# Mutating a nanobody against a DUF1876 domain-containing protein

The target, a DUF1876 domain-containing protein: MPHTTEWRVRLHLFEDDDGTTKAHVVLDTGTTALTGHGTAHCHPADANVPEIGDELAAGRALRNIAQRLLNTAERDIEDTGAPRPGTRQATGWPM

The starting nanobody, numbered sequentially rather than by an antibody scheme: EVQLVESGGGVVQPGGSLRLSCVASRISRFPDVMAWYRQTPGNQRDWLATIVINGDATYADSVKGRFTVSRDNAKNTVYLQMNSLRPEDTALYYCRDDENDYWGQGTLVTVSS

Predicted complex (target, then binder):
């Protein structure tokens, strides 16, 4: 009954010389990895409160990876072999 | 516009070692997050390792302890050191820019007696 799986999330924060904070998130499932990123530009009025940039960049990175995870799940559902409620379309867009 | 070129693949006996390289060109800035994948015929690409700009890395369970990723930011290059190779490591190995979703063309590794 108790079946658990551990996924690991690592978040790294970097600040560029221009006051931009970047966050990179790596989701590691042991067999796959997804990455996400977020940025925040330091407002001059907030120059002495670096936590605001960190919080914004980290929040954006986590939102980004959540979306990528959902997109991956949707792709995997399509690959289950019942994808075609509307497969009559074969149209490519002009180049 | 970004070009990733893998090299260092070849034929090696089980238990052997290879070092792969991935050079990024046509870039204004080397990506902060780079990764290695491999693919066997008829299967999806399998993630192997991810490395961030500060050198921190994470690995798939299947290669942990045998493979080591590293990067040389001055040379726009990421490396994959593969030790204790097994026949099941035979695959086409790809470098990926995880930030911008660019892939290299791949370098073939064959582990065979």
């Amino acid at each position: 009954m108790p079946h658990t799986t551990e996924w690991r999330v690592r978040l790294h924060l970097f600040e560029d010389d221009d006051g931009t904070t970047k966050a990179h998130v790596v989701l590691d499932t042991g067999t796959t990895a997804l990455t996400g990123h977020g940025t925040a530009h330091c407002h001059p009025a907030d120059a002495n409160v670096p936590e605001i940039g960190d919080e914004l960049a980290a929040g954006r990175a986590l939102r980004n990876i959540a979306q990528r995870l959902l997109n991956t799940a949707e792709r995997d559902i399509e690959d289950t072999g019942a994808p075609r409620p509307g497969t009559r379309q074969a149209t490519g867009w002009p180049m | 516009e970004v070009q990733l070129v893998e090299s260092g693949g070849g034929v090696v006996q089980p238990g052997g070692s290879l070092r792969l390289s991935c050079v990024a060109s046509r870039i204004s800035r080397f990506p902060d997050v780079m990764a290695w994948y491999r693919q066997t015929p008829g299967n999806q690409r399998d993630w192997l390792a991810t490395i961030v700009i500060n050198g921190d890395a994470t690995y798939a369970d299947s290669v942990k302890g045998r493979f080591t990723v590293s990067r040389d930011n001055a040379k726009n290059t990421v490396y994959l050191q593969m030790n204790s190779l097994r026949p099941e490591d035979t695959a086409l190995y790809y470098c990926r820019d995880d930030e911008n979703d660019y892939w290299g063309q791949g370098t073939l590794v064959t582990v065979s007696s």

All structures and binding outcomes here were predicted by computation, and none was measured in an assay.

## 1. V33→G + D98→P

For V33→G in the binder's CDR1 loop + D98→P in its CDR3, predicted binding was lower than for the starting design, which remained the reference. Neither design could be placed reliably on the target, so contacts offered no explanation. In general, glycine loosens a backbone and proline restricts it.

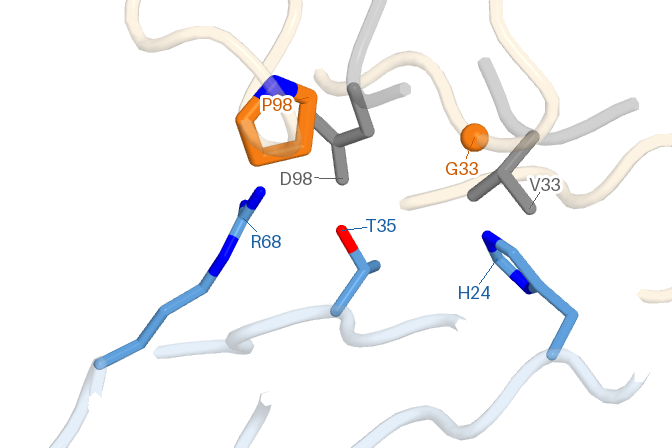
V33→G + D98→P near target H24, T35 and R68, with old side chains gray, new ones orange and target residues blue. Dashes in these pictures mark polar contacts in a single prediction; only those that persist from model to model count as bonds in the text.

## 2. D98→Y + E99→T

Due to D98→Y + E99→T, the predicted interaction was undermined. Two neighboring CDR3 acids gave way to an aromatic ring and a small polar group. With the binding arrangement still uncertain, the loss could not be traced to either.

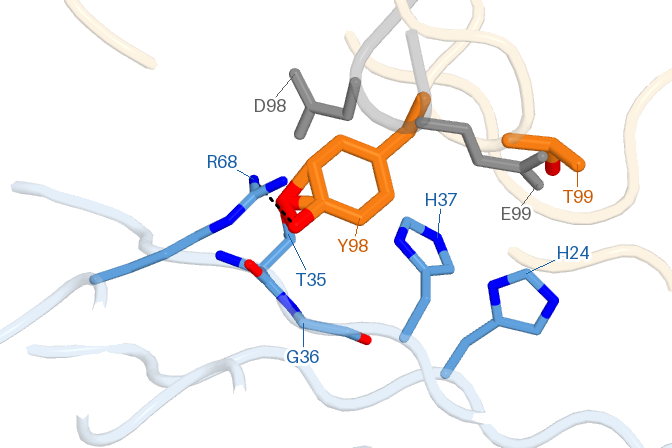
D98→Y + E99→T beside target H24, T35, H37 and R68.

## 3. T58→V

For T58→V in CDR2, the model expected binding to rise sharply. The binder now took a defined position, with V58 resting against target R10. Valine is about the size of threonine but has a methyl in place of the hydroxyl, which may have suited the hydrocarbon part of the arginine. This mutant became the reference.

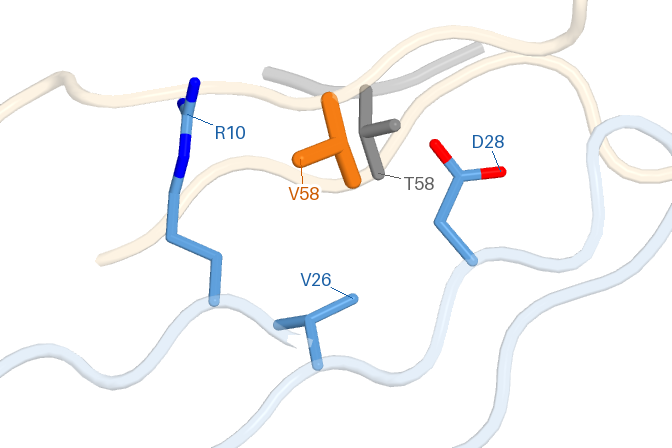
T58→V with target R10, V26 and D28.

## 4. R29→Y + V33→M

In this model, R29→Y + V33→M in CDR1 appeared to leave the nanobody much worse at binding. In the reference, R29 formed a salt bridge with target D16, despite lying near the positive target K22, and V33 sat against target H24 and H37. The mutant had no dependable placement. Losing the bridge or crowding the histidines could have been responsible.

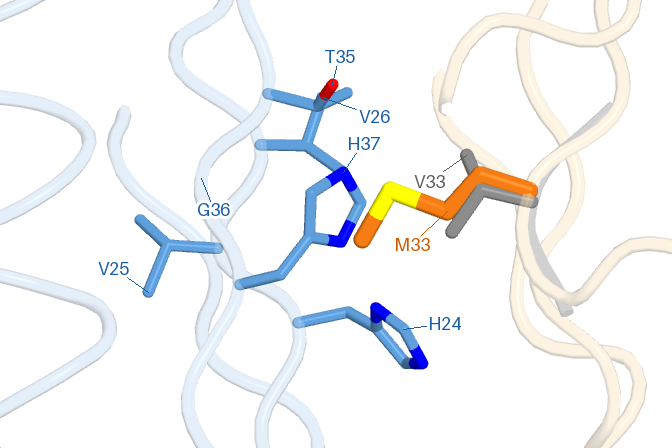
V33→M overlaid on the reference pose, near target H24, V26, T35 and H37.

## 5. I53→M + E99→Y

I53→M in CDR2 + E99→Y in CDR3 made predicted binding weaker. M53 kept the isoleucine's contact with target F14. Where E99 had only grazed target H24 and H37, Y99 lay against both and reached target F14 and K22. However, the binder shifted, and D98 lost its hydrogen bond and packing with target T35, which may have outweighed the new contacts.

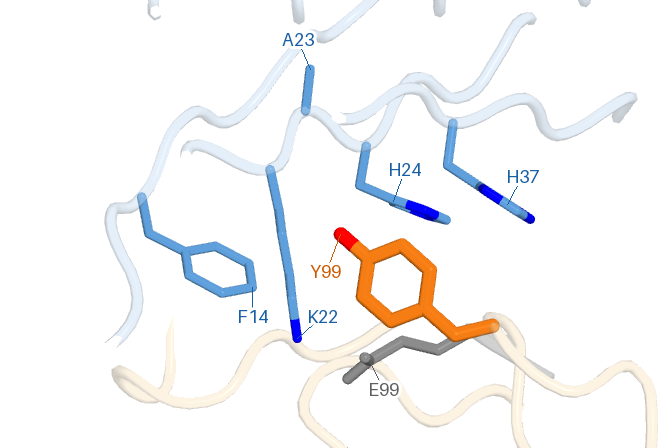
E99→Y near target F14, K22, H24 and H37, with the reference overlaid on the mutant's pose.

## 6. R29→E + T50→K

Once R29→E in CDR1 + T50→K in CDR2 were made, the predicted interaction was badly undermined, and no clear binding arrangement remained. The first mutation put an acid where arginine had paired with target D16. The second put a long, charged chain where threonine had touched the hydrophobic target V26. Either mismatch could have contributed.

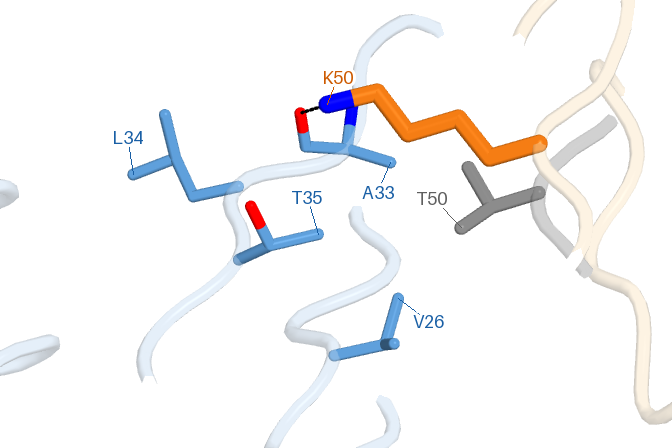
T50→K beside target V26, A33, L34 and T35.

## 7. T50→I

For T50→I, computed binding to the target was lower. Isoleucine met target V26 as threonine had, but the binder moved and its framework residue W47 came away from target T31. The larger side chain was chemically compatible with valine, yet it seemed to disturb the fit elsewhere.

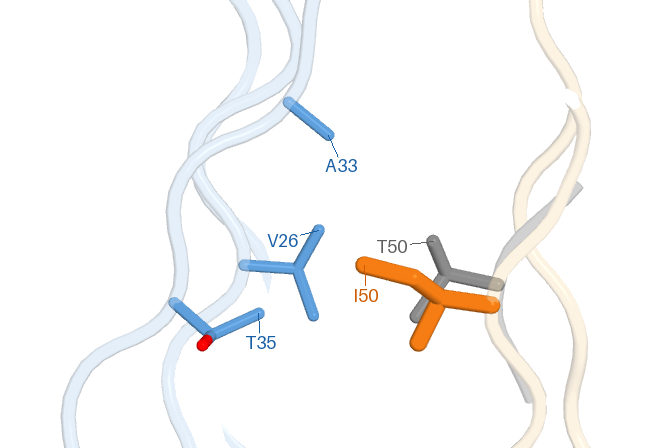
T50→I with target V26, A33 and T35.

## 8. D56→Q

Due to D56→Q in CDR2, the modelled interaction was severely undermined. D56 had rested against target H12 and hydrogen-bonded to it, whereas the mutant could not be positioned with confidence. Glutamine can also form hydrogen bonds, so aspartate's charge or shorter reach probably mattered.

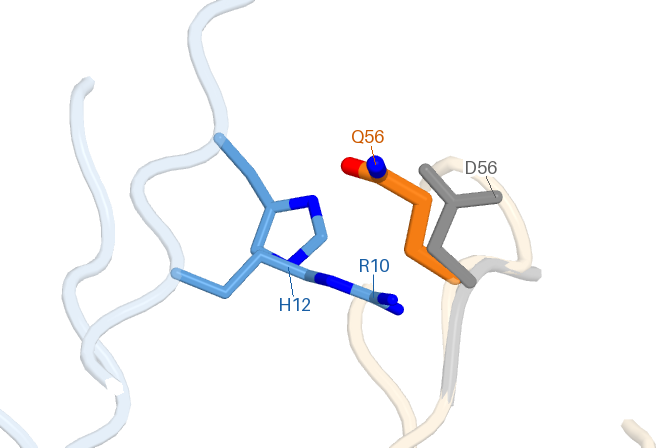
D56→Q overlaid on the reference pose, beside target R10 and H12.

## 9. E99→D

For E99→D in CDR3, the model expected binding to fall. The mutation kept the charge and shortened the side chain by one carbon. Both acids only brushed target H24 and H37, so the contacts did not explain the decline.

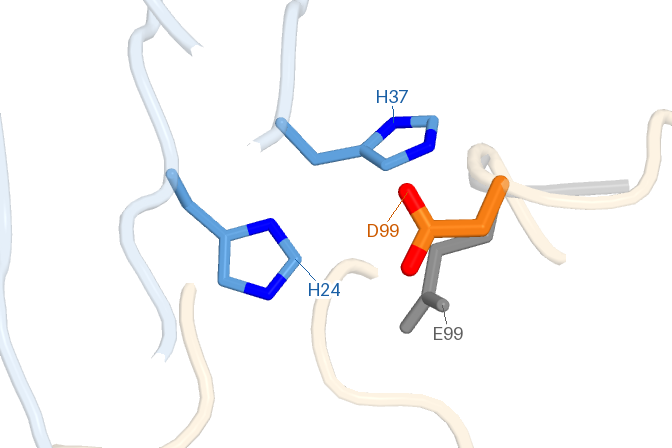
E99→D near target H24 and H37.

## 10. D98→E + D101→E

In this model, D98→E + D101→E in CDR3 appeared to leave the nanobody better at binding. E98 stayed against target T35 but traded the hydrogen bond there for a backbone hydrogen bond with target H37. D101 had lacked a consistent partner, while E101 formed a salt bridge with R68 on a target helix. Longer reach plausibly helped, although neither mutation was tested alone. Both were carried into the new reference.

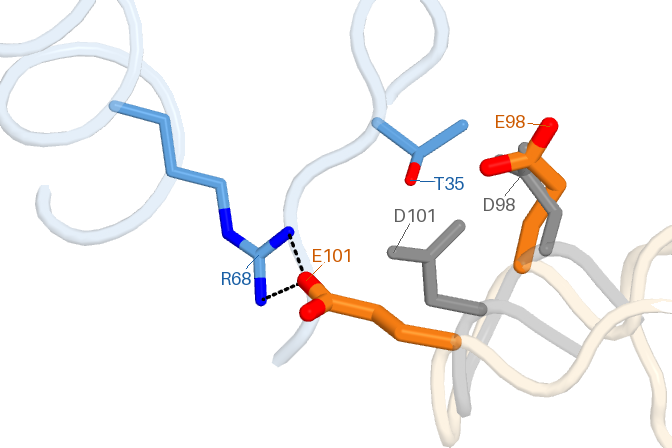
D98→E + D101→E with target T35 and R68.

## 11. D32→G + D56→I

D32→G in CDR1 + D56→I in CDR2 made predicted binding far weaker, with no reliable placement. D32 had formed a salt bridge with target K22, hydrogen-bonded to target H24, and lain against target F14 and H24. D56 had hydrogen-bonded to target H12. Neither glycine nor isoleucine has a polar side chain, so both sites may have suffered.

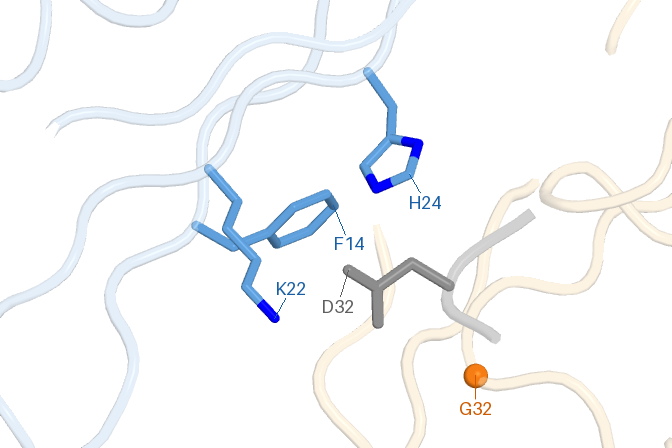
D32→G beside target F14, K22 and H24.

## 12. I53→V + A57→Y

Once I53→V + A57→Y were made in CDR2, the computed interaction was greatly undermined, and the binder's position became uncertain. I53 had leaned on target F14, while A57 had no regular target contact. Valine may have covered the ring less well, or the bulky tyrosine may have disturbed the loop.

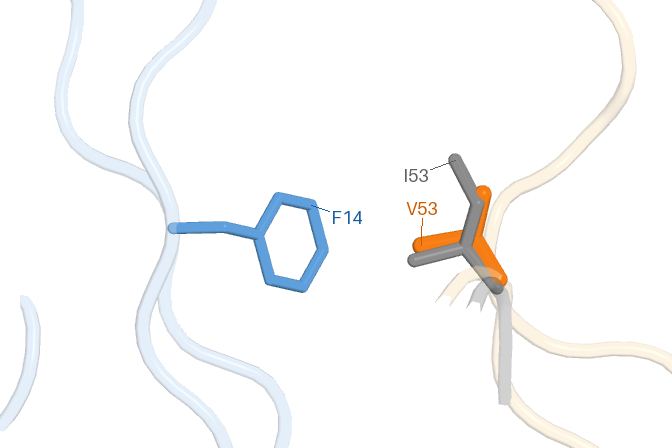
I53→V overlaid on the reference pose, next to target F14.

## 13. D32→E + A57→G

For D32→E in CDR1 + A57→G in CDR2, predicted binding was much lower. E32 kept aspartate's contacts with target F14, K22 and H24 but brought its negative charge close to target D16. Binder position 57 still had no steady partner. Elsewhere, V58 gained packing with target V26, and E98 lost its backbone hydrogen bond with target H37. Charge repulsion and a more flexible CDR2 were both possible causes.

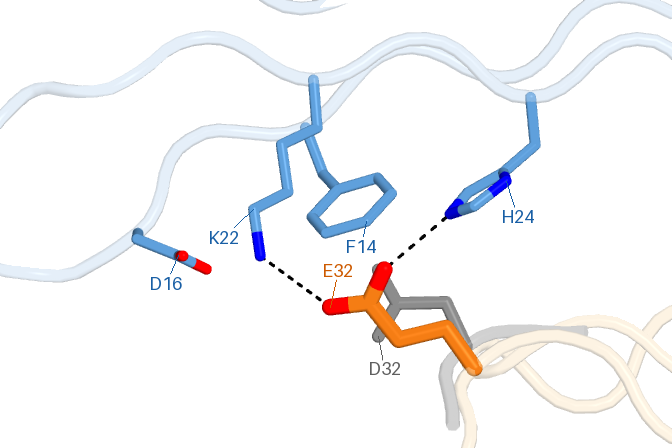
D32→E among target F14, D16, K22 and H24.

## 14. I53→Y + E99→Q

Due to I53→Y in CDR2 + E99→Q in CDR3, the predicted interaction was strongly undermined. Y53 lost isoleucine's contact with target F14 and found no lasting replacement. Q99 still lay against target H24, now without a charge, and V58 gained contact with target D28. The missing hydrophobic contact, the missing charge or both may have been to blame.

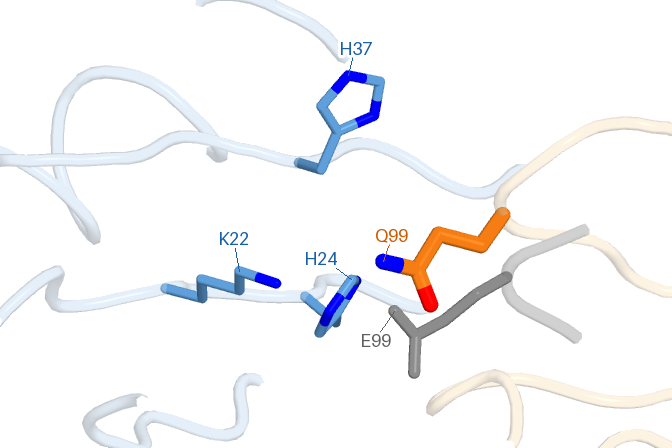
E99→Q with target K22, H24 and H37.

## 15. D32→E + E99→S

For D32→E in CDR1 + E99→S in CDR3, the model expected binding to fall steeply. Both original acids had touched target H24, and D32 had also engaged target F14 and K22. The mutant found no convincing arrangement. Lengthening one side chain while shortening and neutralizing the other may have spoiled the fit around this shared patch.

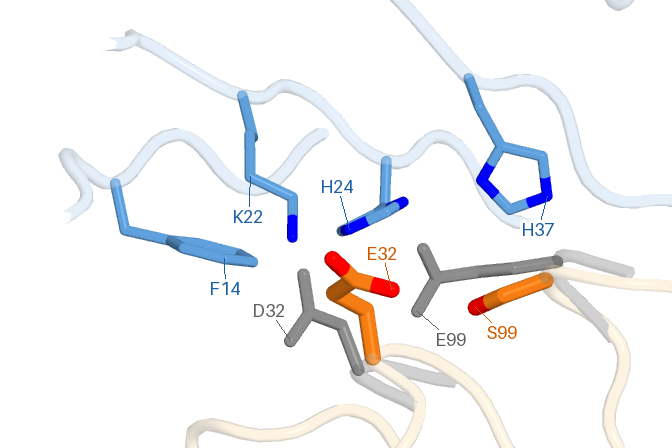
D32→E + E99→S overlaid on the reference pose, near target F14, K22, H24 and H37.

## 16. E99→W

In this model, E99→W appeared to leave the nanobody far worse at binding. E99 had touched target H24, whereas tryptophan spread across target K22, H24, H37 and T39. The binder shifted: D32 lost its hydrogen bond and packing with target H24, W47 moved from target T31 to V26, and framework D61 approached the like-charged target D28. The large ring apparently gained its contacts at the expense of the wider interface.

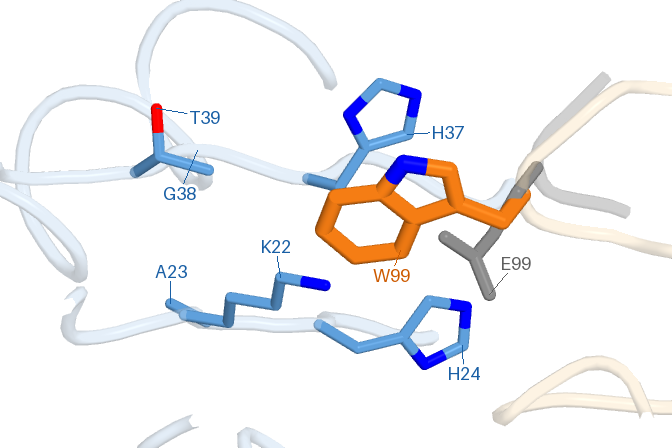
E99→W beside target K22, H24, H37 and T39.

## 17. R29→K + N54→D

R29→K in CDR1 + N54→D in CDR2 made modelled binding much weaker. In this reference, R29 lay near the positive target K22 without its earlier salt bridge, and K29 did the same. N54 had skimmed target H12, while D54 pressed against target F14. Holding a charge against a hydrophobic ring may have been costly, though that mutation was not tested alone.

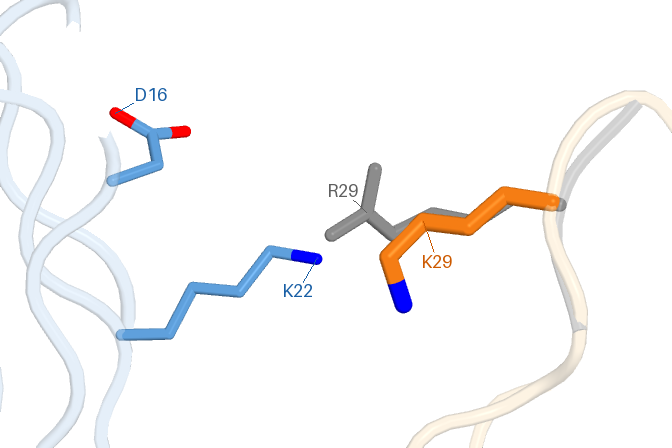
R29→K with target D16 and K22.

## 18. D32→L

Once D32→L was made in CDR1, the predicted interaction was heavily undermined. Leucine kept the contact with target F14 but lost the salt bridge to target K22 and both the hydrogen bond and packing with target H24. Binder W47, T50 and E98 also lost their packing with target T31, V26 and T35, respectively. This single mutation suggested that aspartate's polar contacts helped seat the whole binder.

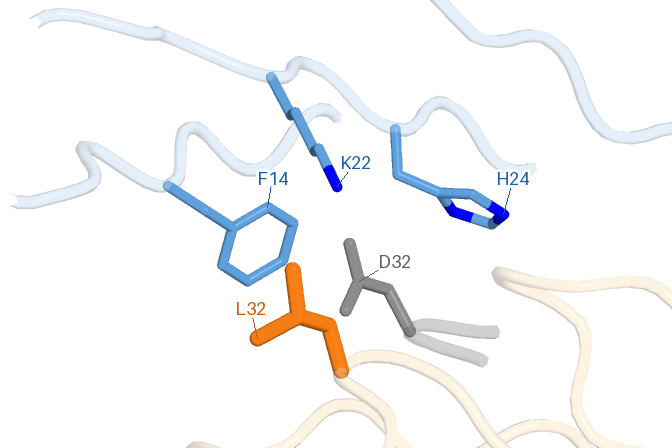
D32→L near target F14, K22 and H24.

## 19. R29→K + V58→Y

For R29→K in CDR1 + V58→Y in CDR2, predicted binding was higher, and both mutations were kept. In the reference, V58 only grazed target V26 and D28. Y58, with its broad ring and hydroxyl, lay against target R10 and V26 and hydrogen-bonded to target H12. K29 gained contact with target D16 while remaining near target K22.

Elsewhere, framework Q44 gained a hydrogen bond to target D79, and E99 a salt bridge with target K22. T50 and E98 lost their packing with target V26 and T35, respectively, and D56 lost its hydrogen bond to target H12. Tyrosine's added contacts offered a plausible explanation, but its effect was never separated from the lysine's.

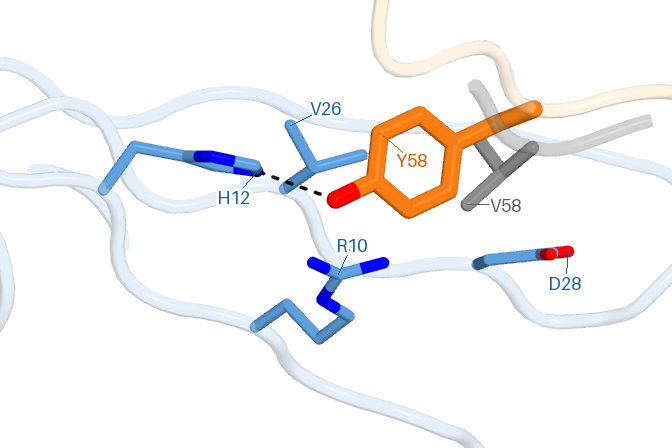
V58→Y among target R10, H12, V26 and D28.

## The final design and what this target favored

The best design was mutant 19, which carried R29→K + T58→Y + D98→E + D101→E relative to the start. It was predicted to bind far better than the starting design, with moderate confidence in its interface.

Its sequence: EVQLVESGGGVVQPGGSLRLSCVASRISKFPDVMAWYRQTPGNQRDWLATIVINGDAYYADSVKGRFTVSRDNAKNTVYLQMNSLRPEDTALYYCRDEENEYWGQGTLVTVSS

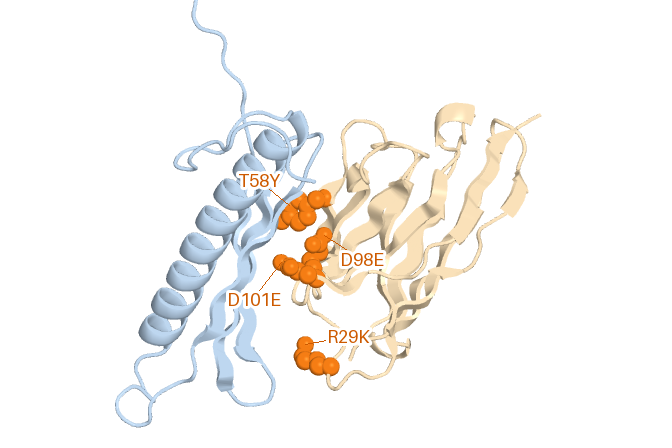
The final complex, with the target pale blue, the binder pale orange and the side chains that differ from the start as orange spheres.

The predictions favored a binder that covered the target's strands with well-placed acids. The clearest cases were two short aspartates: D32, facing target K22 and H24, and D56, which ended up against target H12 and salt-bridged to target R10. Every mutant that replaced either fared much worse. In CDR3, the predictions favored the longer glutamate, with E99 beside target K22 and H24, and the jointly introduced E98 and E101 reaching target H37 and R68.

Around these charges, they favored snug packing: V33 on target H24 and H37, V52 and I53 on target F14, and a neutral N54 beside that ring. At binder position 58, valine was preferred to threonine, and tyrosine together with K29 did better still. Framework W47 lay across target T31, T32 and A33, while Q44 and D61 hydrogen-bonded to target D79 and G30, although these three and V52 were never varied.

The predictions argued against removing or lengthening the aspartates at binder positions 32 and 56, enlarging T50, or putting an aromatic ring at binder position 99. Bulkier side chains that shifted the binder lowered predicted binding even when they made more contacts of their own.